A methionine lies in the middle of the binding site on this target, a nuclear transport factor 2 family protein from Alphaproteobacteria. The site spans several β-strands and their adjoining loops, and the binder was a helical miniprotein of 80 residues. All structures and binding effects described here were computed, not measured in a laboratory.

Target sequence: MLAIETLKRALEGRDNRALSEFYADDATLIVMSKDSPPRSPRTISGRTAISAYYDEVCRRDMKHELVAGVADDSHLAFTEACAYPDGTRVFCSAMAELLEGKIKRQTNVQVWDA

Starting binder: MKKKKLIELIQYEAELYQDLDEIKDEDLKKAFKAFAKLAAAFVDELYAQADKMSEEDLDEIAEATLEAHQKFYEDLKKKQ

Predicted complex (target, then binder):
């Protein structure tokens, strides 16, 4: 069972290994952002690719805050606020389906400081 | 009209709060309240950045947000 507090610690600690362990082997992560808008989203298939994505994200010099989250045995939603040292901010809405306590499919939509 | 999709998203967010009183299962009600709160926080941030975004980016992000939030809410509601 996925616990929001455990997710919060992994996100805010930039713990890429812990983050990748939330995902099923065949999970799909879809990221919609300024660089990958909804018409051409970044689709990351499989835990190995998702782990590489989190390696990339966790290398960034930015602070992460899990602002709010809700989970049950088959659903997870959370919002994350991120800030760079120069004050640039990114805010993310993540919606996920869980299977056997792991994230099977997750969609992230971001809004950013222009 | 600029911000059309954002306005639809804000209206949807307001409707979520109206549904909460009709939920009888307390654990499910807690989950819906938590979802409504996180959805509102994201929509507030999108609204704050809207004037800095192109119309195309705003429409696409707002529509993608609406679709994701609606799907999650409806899936959660089916557990009722």

The binder began with its second and third helices against the site, and its Phe35, His69 and Phe72 met that methionine, the target's Met95. Each variant was compared with the parent sequence, meaning the best design up to that point. Swaps always refer to binder residues.

## Variant 1: Leu38Gln, Ile61Trp, Asp75Ser

Leu38 had packed against the target's Ala68, Gly69, Ala77 and Thr79, and Ile61 against its Pro38, Val109 and Trp112. Asp75 had touched target His75, close to the like charge of Glu97. According to the prediction, this variant bound better than the starting design, and it became the parent sequence.

Gln38 lay against the target's Val67, Ala68 and Thr79. Trp61 gave up Val109 but kept Pro38 and Trp112 and added Met32, Ser33 and Pro37, while Ser75 hydrogen-bonded to His75. Broader packing and relief of charge repulsion may both have helped, though no swap was tested alone.

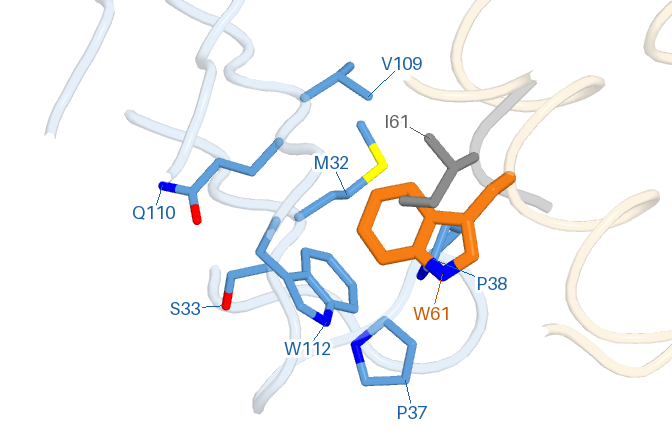
Ile61Trp near target Met32, Pro37, Pro38 and Trp112, with the old side chain gray, the new one orange and target residues blue. Each close-up shows one of several predicted models, with close polar atoms joined by dashes; the text counts only contacts that most of the models share.

## Variant 2: Ala34Glu

Ala34, on the second helix, had only grazed the target's Ala68. The Ala34Glu variant was expected to bind about as well as the parent sequence, which was retained. The glutamate made no lasting contact with the target, so its charge apparently had little to act on.

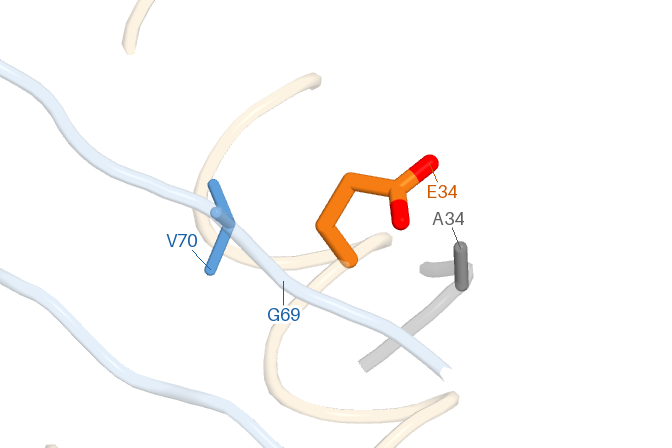
Ala34Glu with target Gly69 and Val70.

## Variant 3: Glu56Gln

Glu56, on the third helix, had made marginal contact with the target's Arg39. Predicted affinity with Glu56Gln was similar to that of the parent sequence, and the swap was not kept. Gln56 found no steady partner, suggesting that the negative charge here had contributed little.

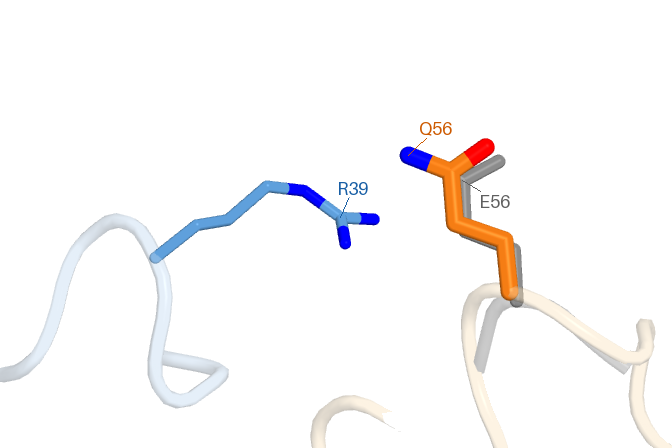
Glu56Gln with target Arg39.

## Variant 4: Lys52Gln, His69Phe, Lys79Tyr

Lys52 had rested on the target's Ala114 and Lys79 on its His75, while His69 had hydrogen-bonded to Ser93 and touched Met95. Together, these swaps were computed to disfavor complex formation by a wide margin, and they were dropped.

No reliable bound arrangement emerged. Phenylalanine could not have kept the hydrogen bond to Ser93, and the other swaps removed positive charge near acidic target loops, but the cause could not be singled out.

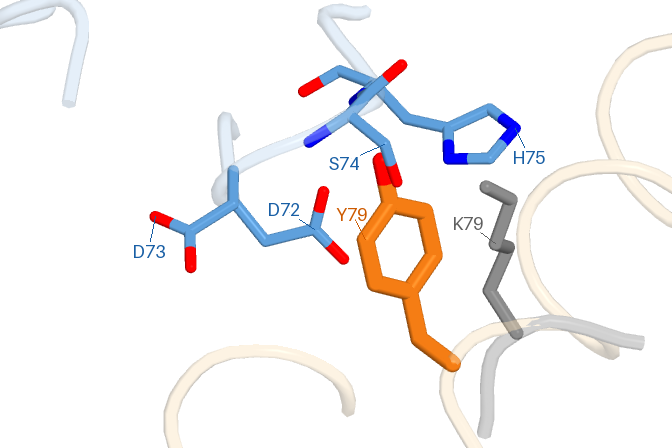
Lys79Tyr laid onto the earlier design's pose, with target Asp72, Asp73, Ser74 and His75.

## Variant 5: Leu76Ala

Leu76 had packed against the target's His75. The affinity prediction for Leu76Ala showed no real departure from the parent sequence, so leucine stayed. Alanine still touched His75, and binder Phe35 picked up target Val70. Side-chain size seemed to matter little here.

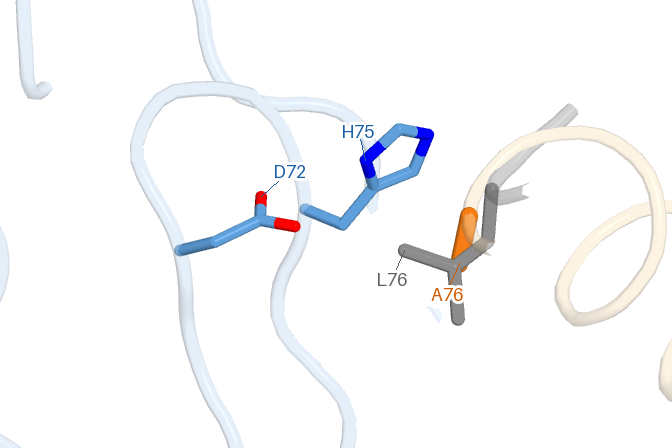
Leu76Ala with target Asp72 and His75.

## Variant 6: Leu28Met, Phe42Gln, Ser75Ala

Leu28 had brushed the target's Val70, Ala71 and Asp72, and Ser75 had hydrogen-bonded to its His75. Phe42 had covered target Phe91, Cys92, Ser93 and the stretch from Val109 to Val111. Following these swaps, the binder was predicted to bind far more weakly, and they were discarded.

The complex could not be modelled with confidence. Putting a polar amide in place of a ring on a largely hydrophobic patch was a plausible cause, although the other swaps may have contributed.

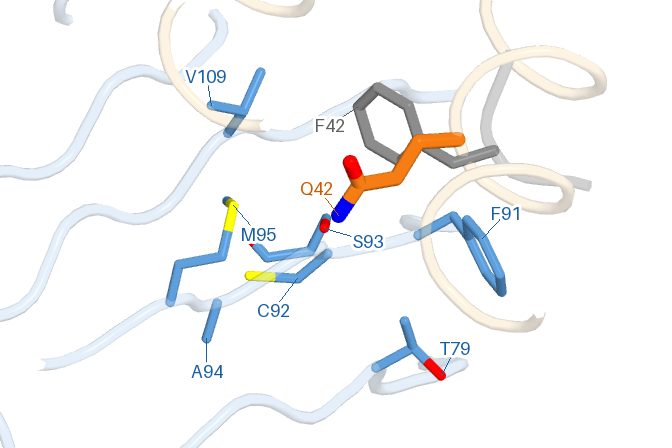
Phe42Gln laid onto the earlier design's pose, with target Phe91, Ser93, Met95 and Val109.

## Variant 7: Leu46Val

Leu46, a helical turn beyond Phe42, had packed against the target's Val111. According to the prediction, Leu46Val bound far worse than the parent sequence, which remained in place.

This small change left no dependable pose. Valine is shorter than leucine and branches next to the backbone, which suits a helix less well, so it may have disturbed the binder's own packing.

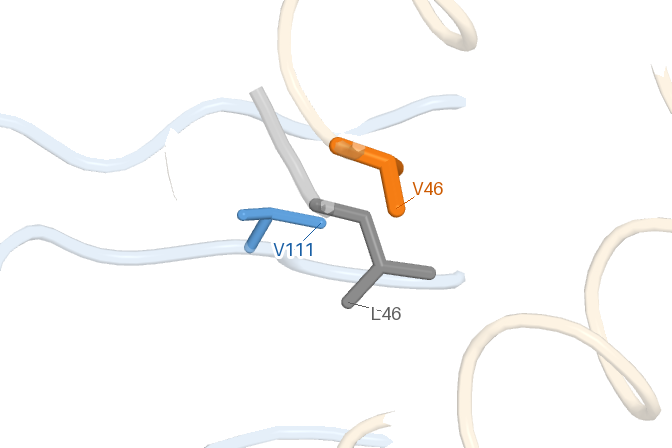
Leu46Val with target Val111.

## Variant 8: Phe32His

Phe32 had lain against the target's Val70. The Phe32His variant was predicted to bind more avidly than the parent sequence, and it took over that role.

Histidine kept the Val70 contact with a smaller, more polar ring, and binder Phe42 lost touch with target Cys92. These contacts did not explain the gain.

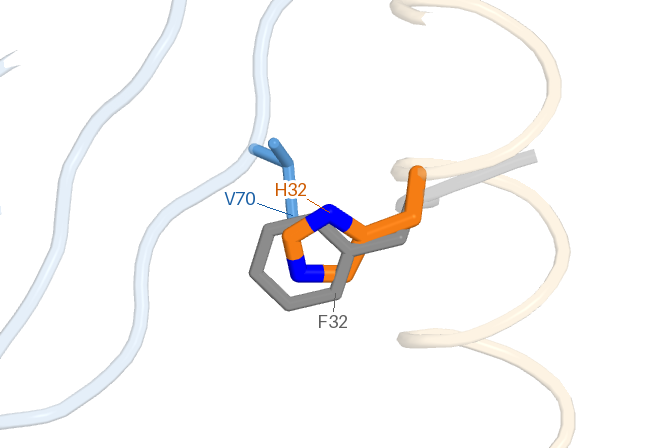
Phe32His with target Val70.

## Variant 9: Leu46Ile

In the new parent sequence, Leu46 had only just reached the target's Val111. Predicted affinity with Leu46Ile was much lower, and leucine was retained.

Isoleucine touched Val111 just as lightly. Farther off, binder Gln38 shifted from target Ala68 toward Ala77 and Phe78, gaining a backbone hydrogen bond, which hardly accounted for the decline. Since isoleucine matches leucine in size but branches like valine, leucine's particular shape probably mattered within the binder.

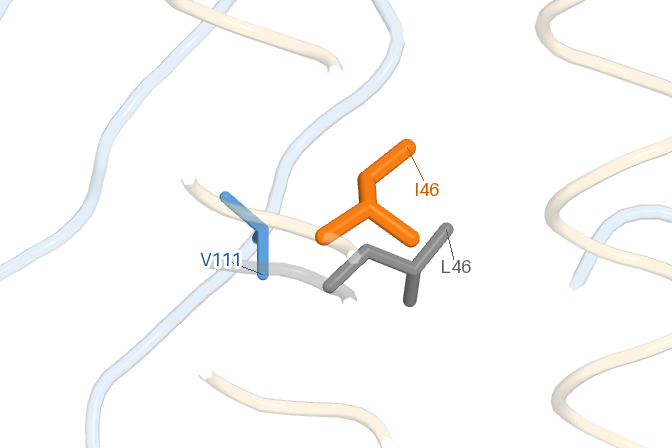
Leu46Ile with target Val111.

## Variant 10: Ala31Phe

Ala31 had touched only the target's Val70. Ala31Phe was computed to favor complex formation, and this variant became the parent sequence.

The ring extended across target Val70, Ala71, Asp72, His75 and Leu76. Binder Gln38 also gained hydrogen bonds to the backbone of target Ala77 and Phe78. A larger hydrophobic side chain probably filled space that alanine had left open where the strands meet the loop.

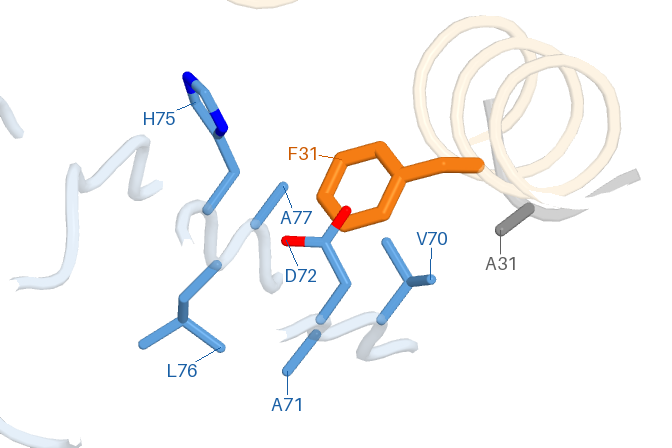
Ala31Phe, with the old binder laid onto the new pose, beside target Val70, Ala71, Asp72, His75 and Leu76.

## Variant 11: Ala68Arg

The binder's Ala68 had sat against the target's Met95. The affinity prediction for Ala68Arg was a steep decline from the parent sequence, and the swap was rejected.

Arginine hydrogen-bonded to target Ser93 and to the backbone of Ser93 and Thr107, and packed against Met95 and Val109. However, binder Gln38 lost its bond to Phe78 and its contact with Thr79, and Phe42 lost Gln110. The new contacts may not have repaid the cost of fitting a long, charged side chain into a tight space.

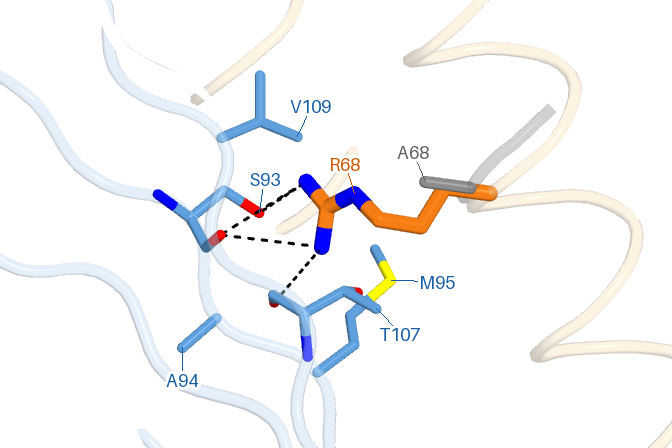
Ala68Arg with target Ser93, Met95, Thr107 and Val109.

## Variant 12: Leu46Thr, Lys52Trp, Thr65Met

Leu46 had grazed the target's Val111, Lys52 had rested on its Ala114, and Thr65 had had no steady partner. Following these swaps, the binder was expected to bind much more weakly, so the parent sequence stood.

Thr46 still grazed Val111, Trp52 added Trp112, and Met65 reached Ser93 and Val109. Binder Phe35 lost target Ala77, and Gln38 lost its hydrogen bond there. Threonine branches like valine and isoleucine, making Leu46Thr a reasonable but unproven suspect.

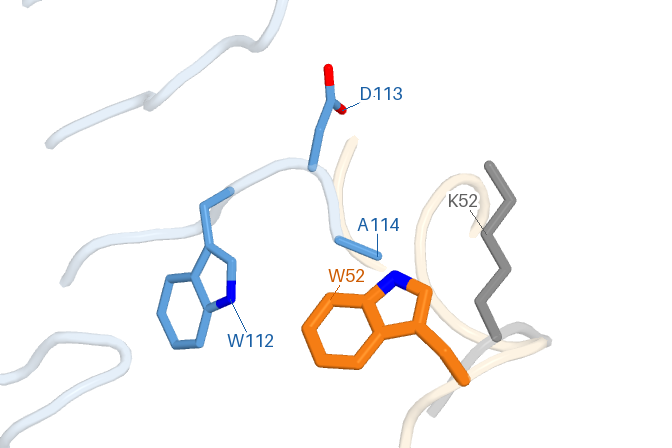
Lys52Trp with target Trp112, Asp113 and Ala114.

## Variant 13: Leu46Trp, Phe72Leu, Ser75Leu

Leu46 had lightly touched the target's Val111, Phe72 had packed on its His75, Ala77, Met95 and Ala96, and Ser75 had hydrogen-bonded to His75 and Glu97. According to the prediction, this variant bound far worse than the parent sequence, and it was set aside.

No convincing pose was obtained. Crowding at position 46, loss of the ring at 72 and loss of the hydroxyl at 75 were all possible causes.

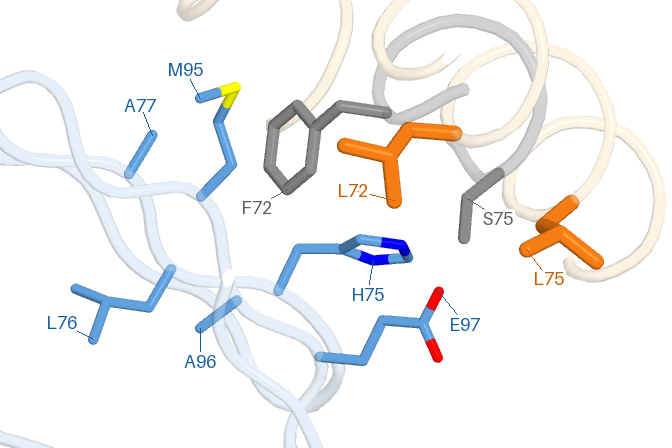
Phe72Leu and Ser75Leu laid onto the earlier design's pose, with target His75, Ala77, Met95 and Glu97.

## Variant 14: Ala64Glu

Ala64 had packed against the target's Pro38. The Ala64Glu variant was predicted to bind less avidly than the parent sequence and was not kept.

Glutamate touched both Pro38 and Met32, nonpolar partners that offer nothing to balance a carboxylate. Binder Gln38 and Gln49 also lost hydrogen bonds to target Ala77 and Asp113, respectively. Alanine probably allowed a closer fit without the cost of shielding a charge from water.

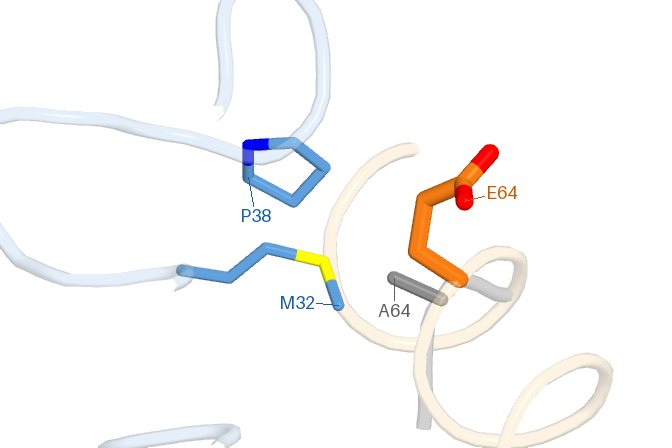
Ala64Glu with target Met32 and Pro38.

## Variant 15: Phe42Val, Glu60Met, Phe72Leu

Phe42 had spanned the target's Phe91, Ser93 and Val109 to Val111, and Phe72 its His75, Ala77, Met95 and Ala96. Glu60 had packed on target Pro38 and Arg39 and hydrogen-bonded to the latter's backbone. Predicted affinity was far lower than for the parent sequence, which was retained.

Val42 reached only Val111, Leu72 lost Ala96, and Met60 kept the packing without the hydrogen bond. Binder Asp57 gained a salt bridge to Arg39. The shrunken coverage at position 42 was the most conspicuous loss, but its effect was not isolated.

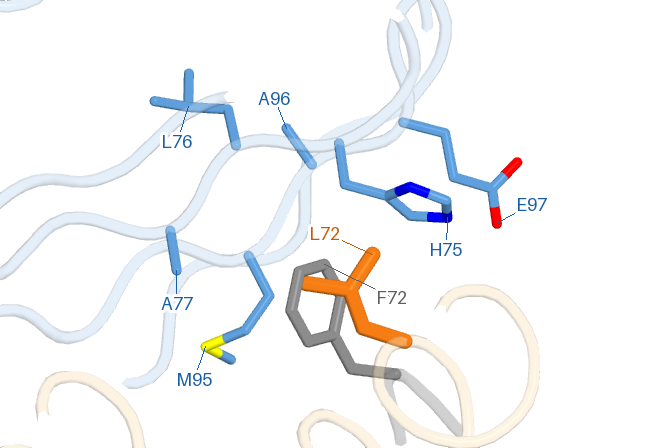
Phe72Leu with target His75, Ala77, Met95 and Ala96.

## Variant 16: Phe31Ile

Phe31 had covered the target's Val70, Ala71, Asp72, His75 and Leu76. Phe31Ile was computed to leave complex formation largely unaffected, and phenylalanine stayed.

Isoleucine kept Val70, Ala71 and Asp72 but no longer reached His75 or Leu76. This suggested that the earlier gain over alanine came from hydrophobic bulk near the retained residues and did not require an aromatic ring.

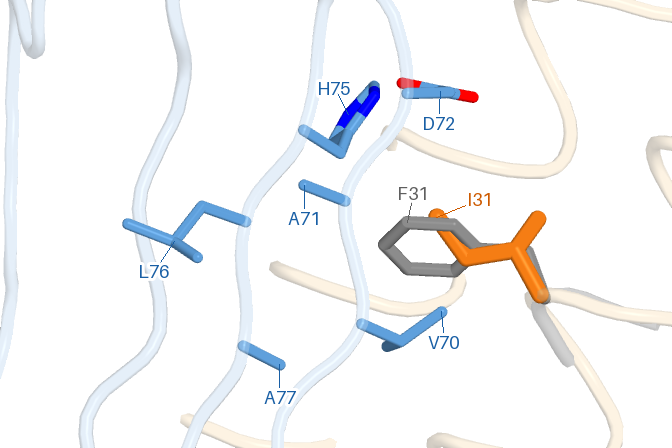
Phe31Ile with target Val70, Ala71, Asp72, His75 and Leu76.

## Variant 17: Leu76Phe

The binder's Leu76 had rested against the target's His75. The affinity prediction for Leu76Phe showed little change from the parent sequence, so the swap was not adopted.

Phe76 packed on His75 and hydrogen-bonded to it through its own backbone, while binder Gln38 lost its bond to target Ala77. With alanine, leucine and phenylalanine all faring alike, this position appeared permissive.

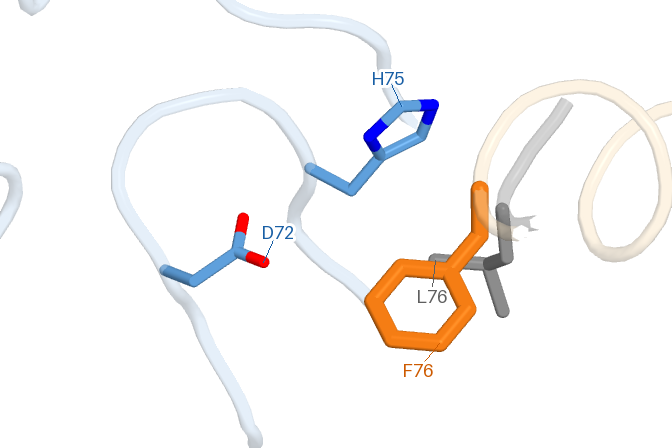
Leu76Phe with target Asp72 and His75.

## Variant 18: Gln38Met, Glu60Phe, Phe72Ile

Gln38 had packed on the target's Ala68 and Ala77 to Thr79, hydrogen-bonding to the backbone of Ala77 and Phe78. Glu60 had engaged target Pro38 and Arg39, and Phe72 had lain on His75, Ala77, Met95 and Ala96. Following these swaps, the binder was predicted to bind far more weakly, and the parent sequence was kept.

The variant had no trustworthy pose. Neither Met38 nor Phe60 could have made the former side-chain hydrogen bonds, and Ile72 removed a ring, so several losses may have combined.

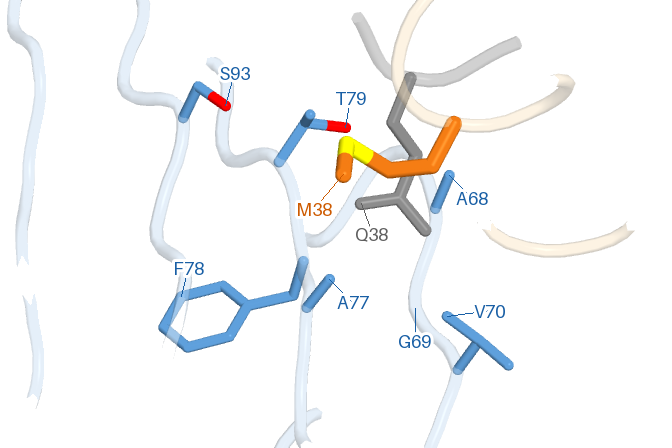
Gln38Met laid onto the earlier design's pose, with target Ala68, Ala77, Phe78 and Thr79.

## What the predictions favor at this site

The best design was variant 10, carrying Ala31Phe, Phe32His, Leu38Gln, Ile61Trp and Asp75Ser. It was predicted to bind far better than the starting design, with a confidently modelled interface.

Final binder: MKKKKLIELIQYEAELYQDLDEIKDEDLKKFHKAFAKQAAAFVDELYAQADKMSEEDLDEWAEATLEAHQKFYESLKKKQ

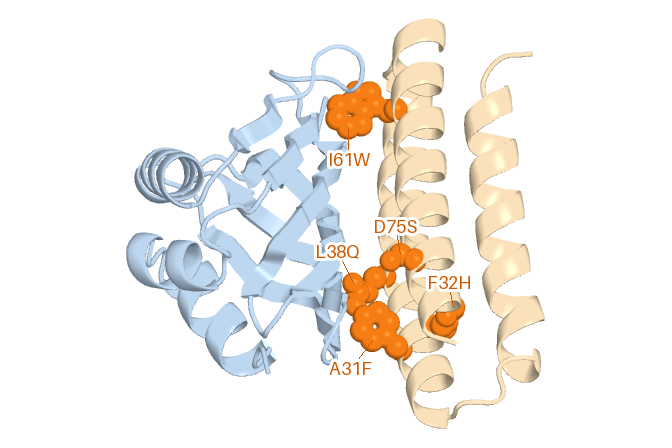
The whole final complex, with the target pale blue, the binder pale orange and side chains that differ from the start shown as orange spheres.

The predictions favored large hydrophobic side chains spread across the target's strands. The clearest case was binder position 31, where phenylalanine or isoleucine covered target Val70 to Asp72. Phe42 lay over the target's Phe91 and Val109 to Val111, Phe72 over its Ala77 and Met95, and Trp61 against its Pro38 and Trp112. These rings appeared worth keeping, although they were changed only in combination with other swaps.

The favored design also matched polar target groups with polar side chains: Gln38 to the backbone of Ala77 and Phe78, Glu60 to Arg39, and a neutral Ser75 to His75 and Glu97. Their individual contributions remained unresolved. Histidine was preferred to phenylalanine at binder position 32 for no evident reason, while positions 34, 56 and 76 tolerated the swaps tried.

The predictions argued against larger, charged replacements for the binder's Ala64 and Ala68, which faced target Pro38 and Met95, even when these added contacts. They also favored leaving Leu46 alone: it scarcely touched the target, yet even valine or isoleucine there brought a large loss in predicted binding.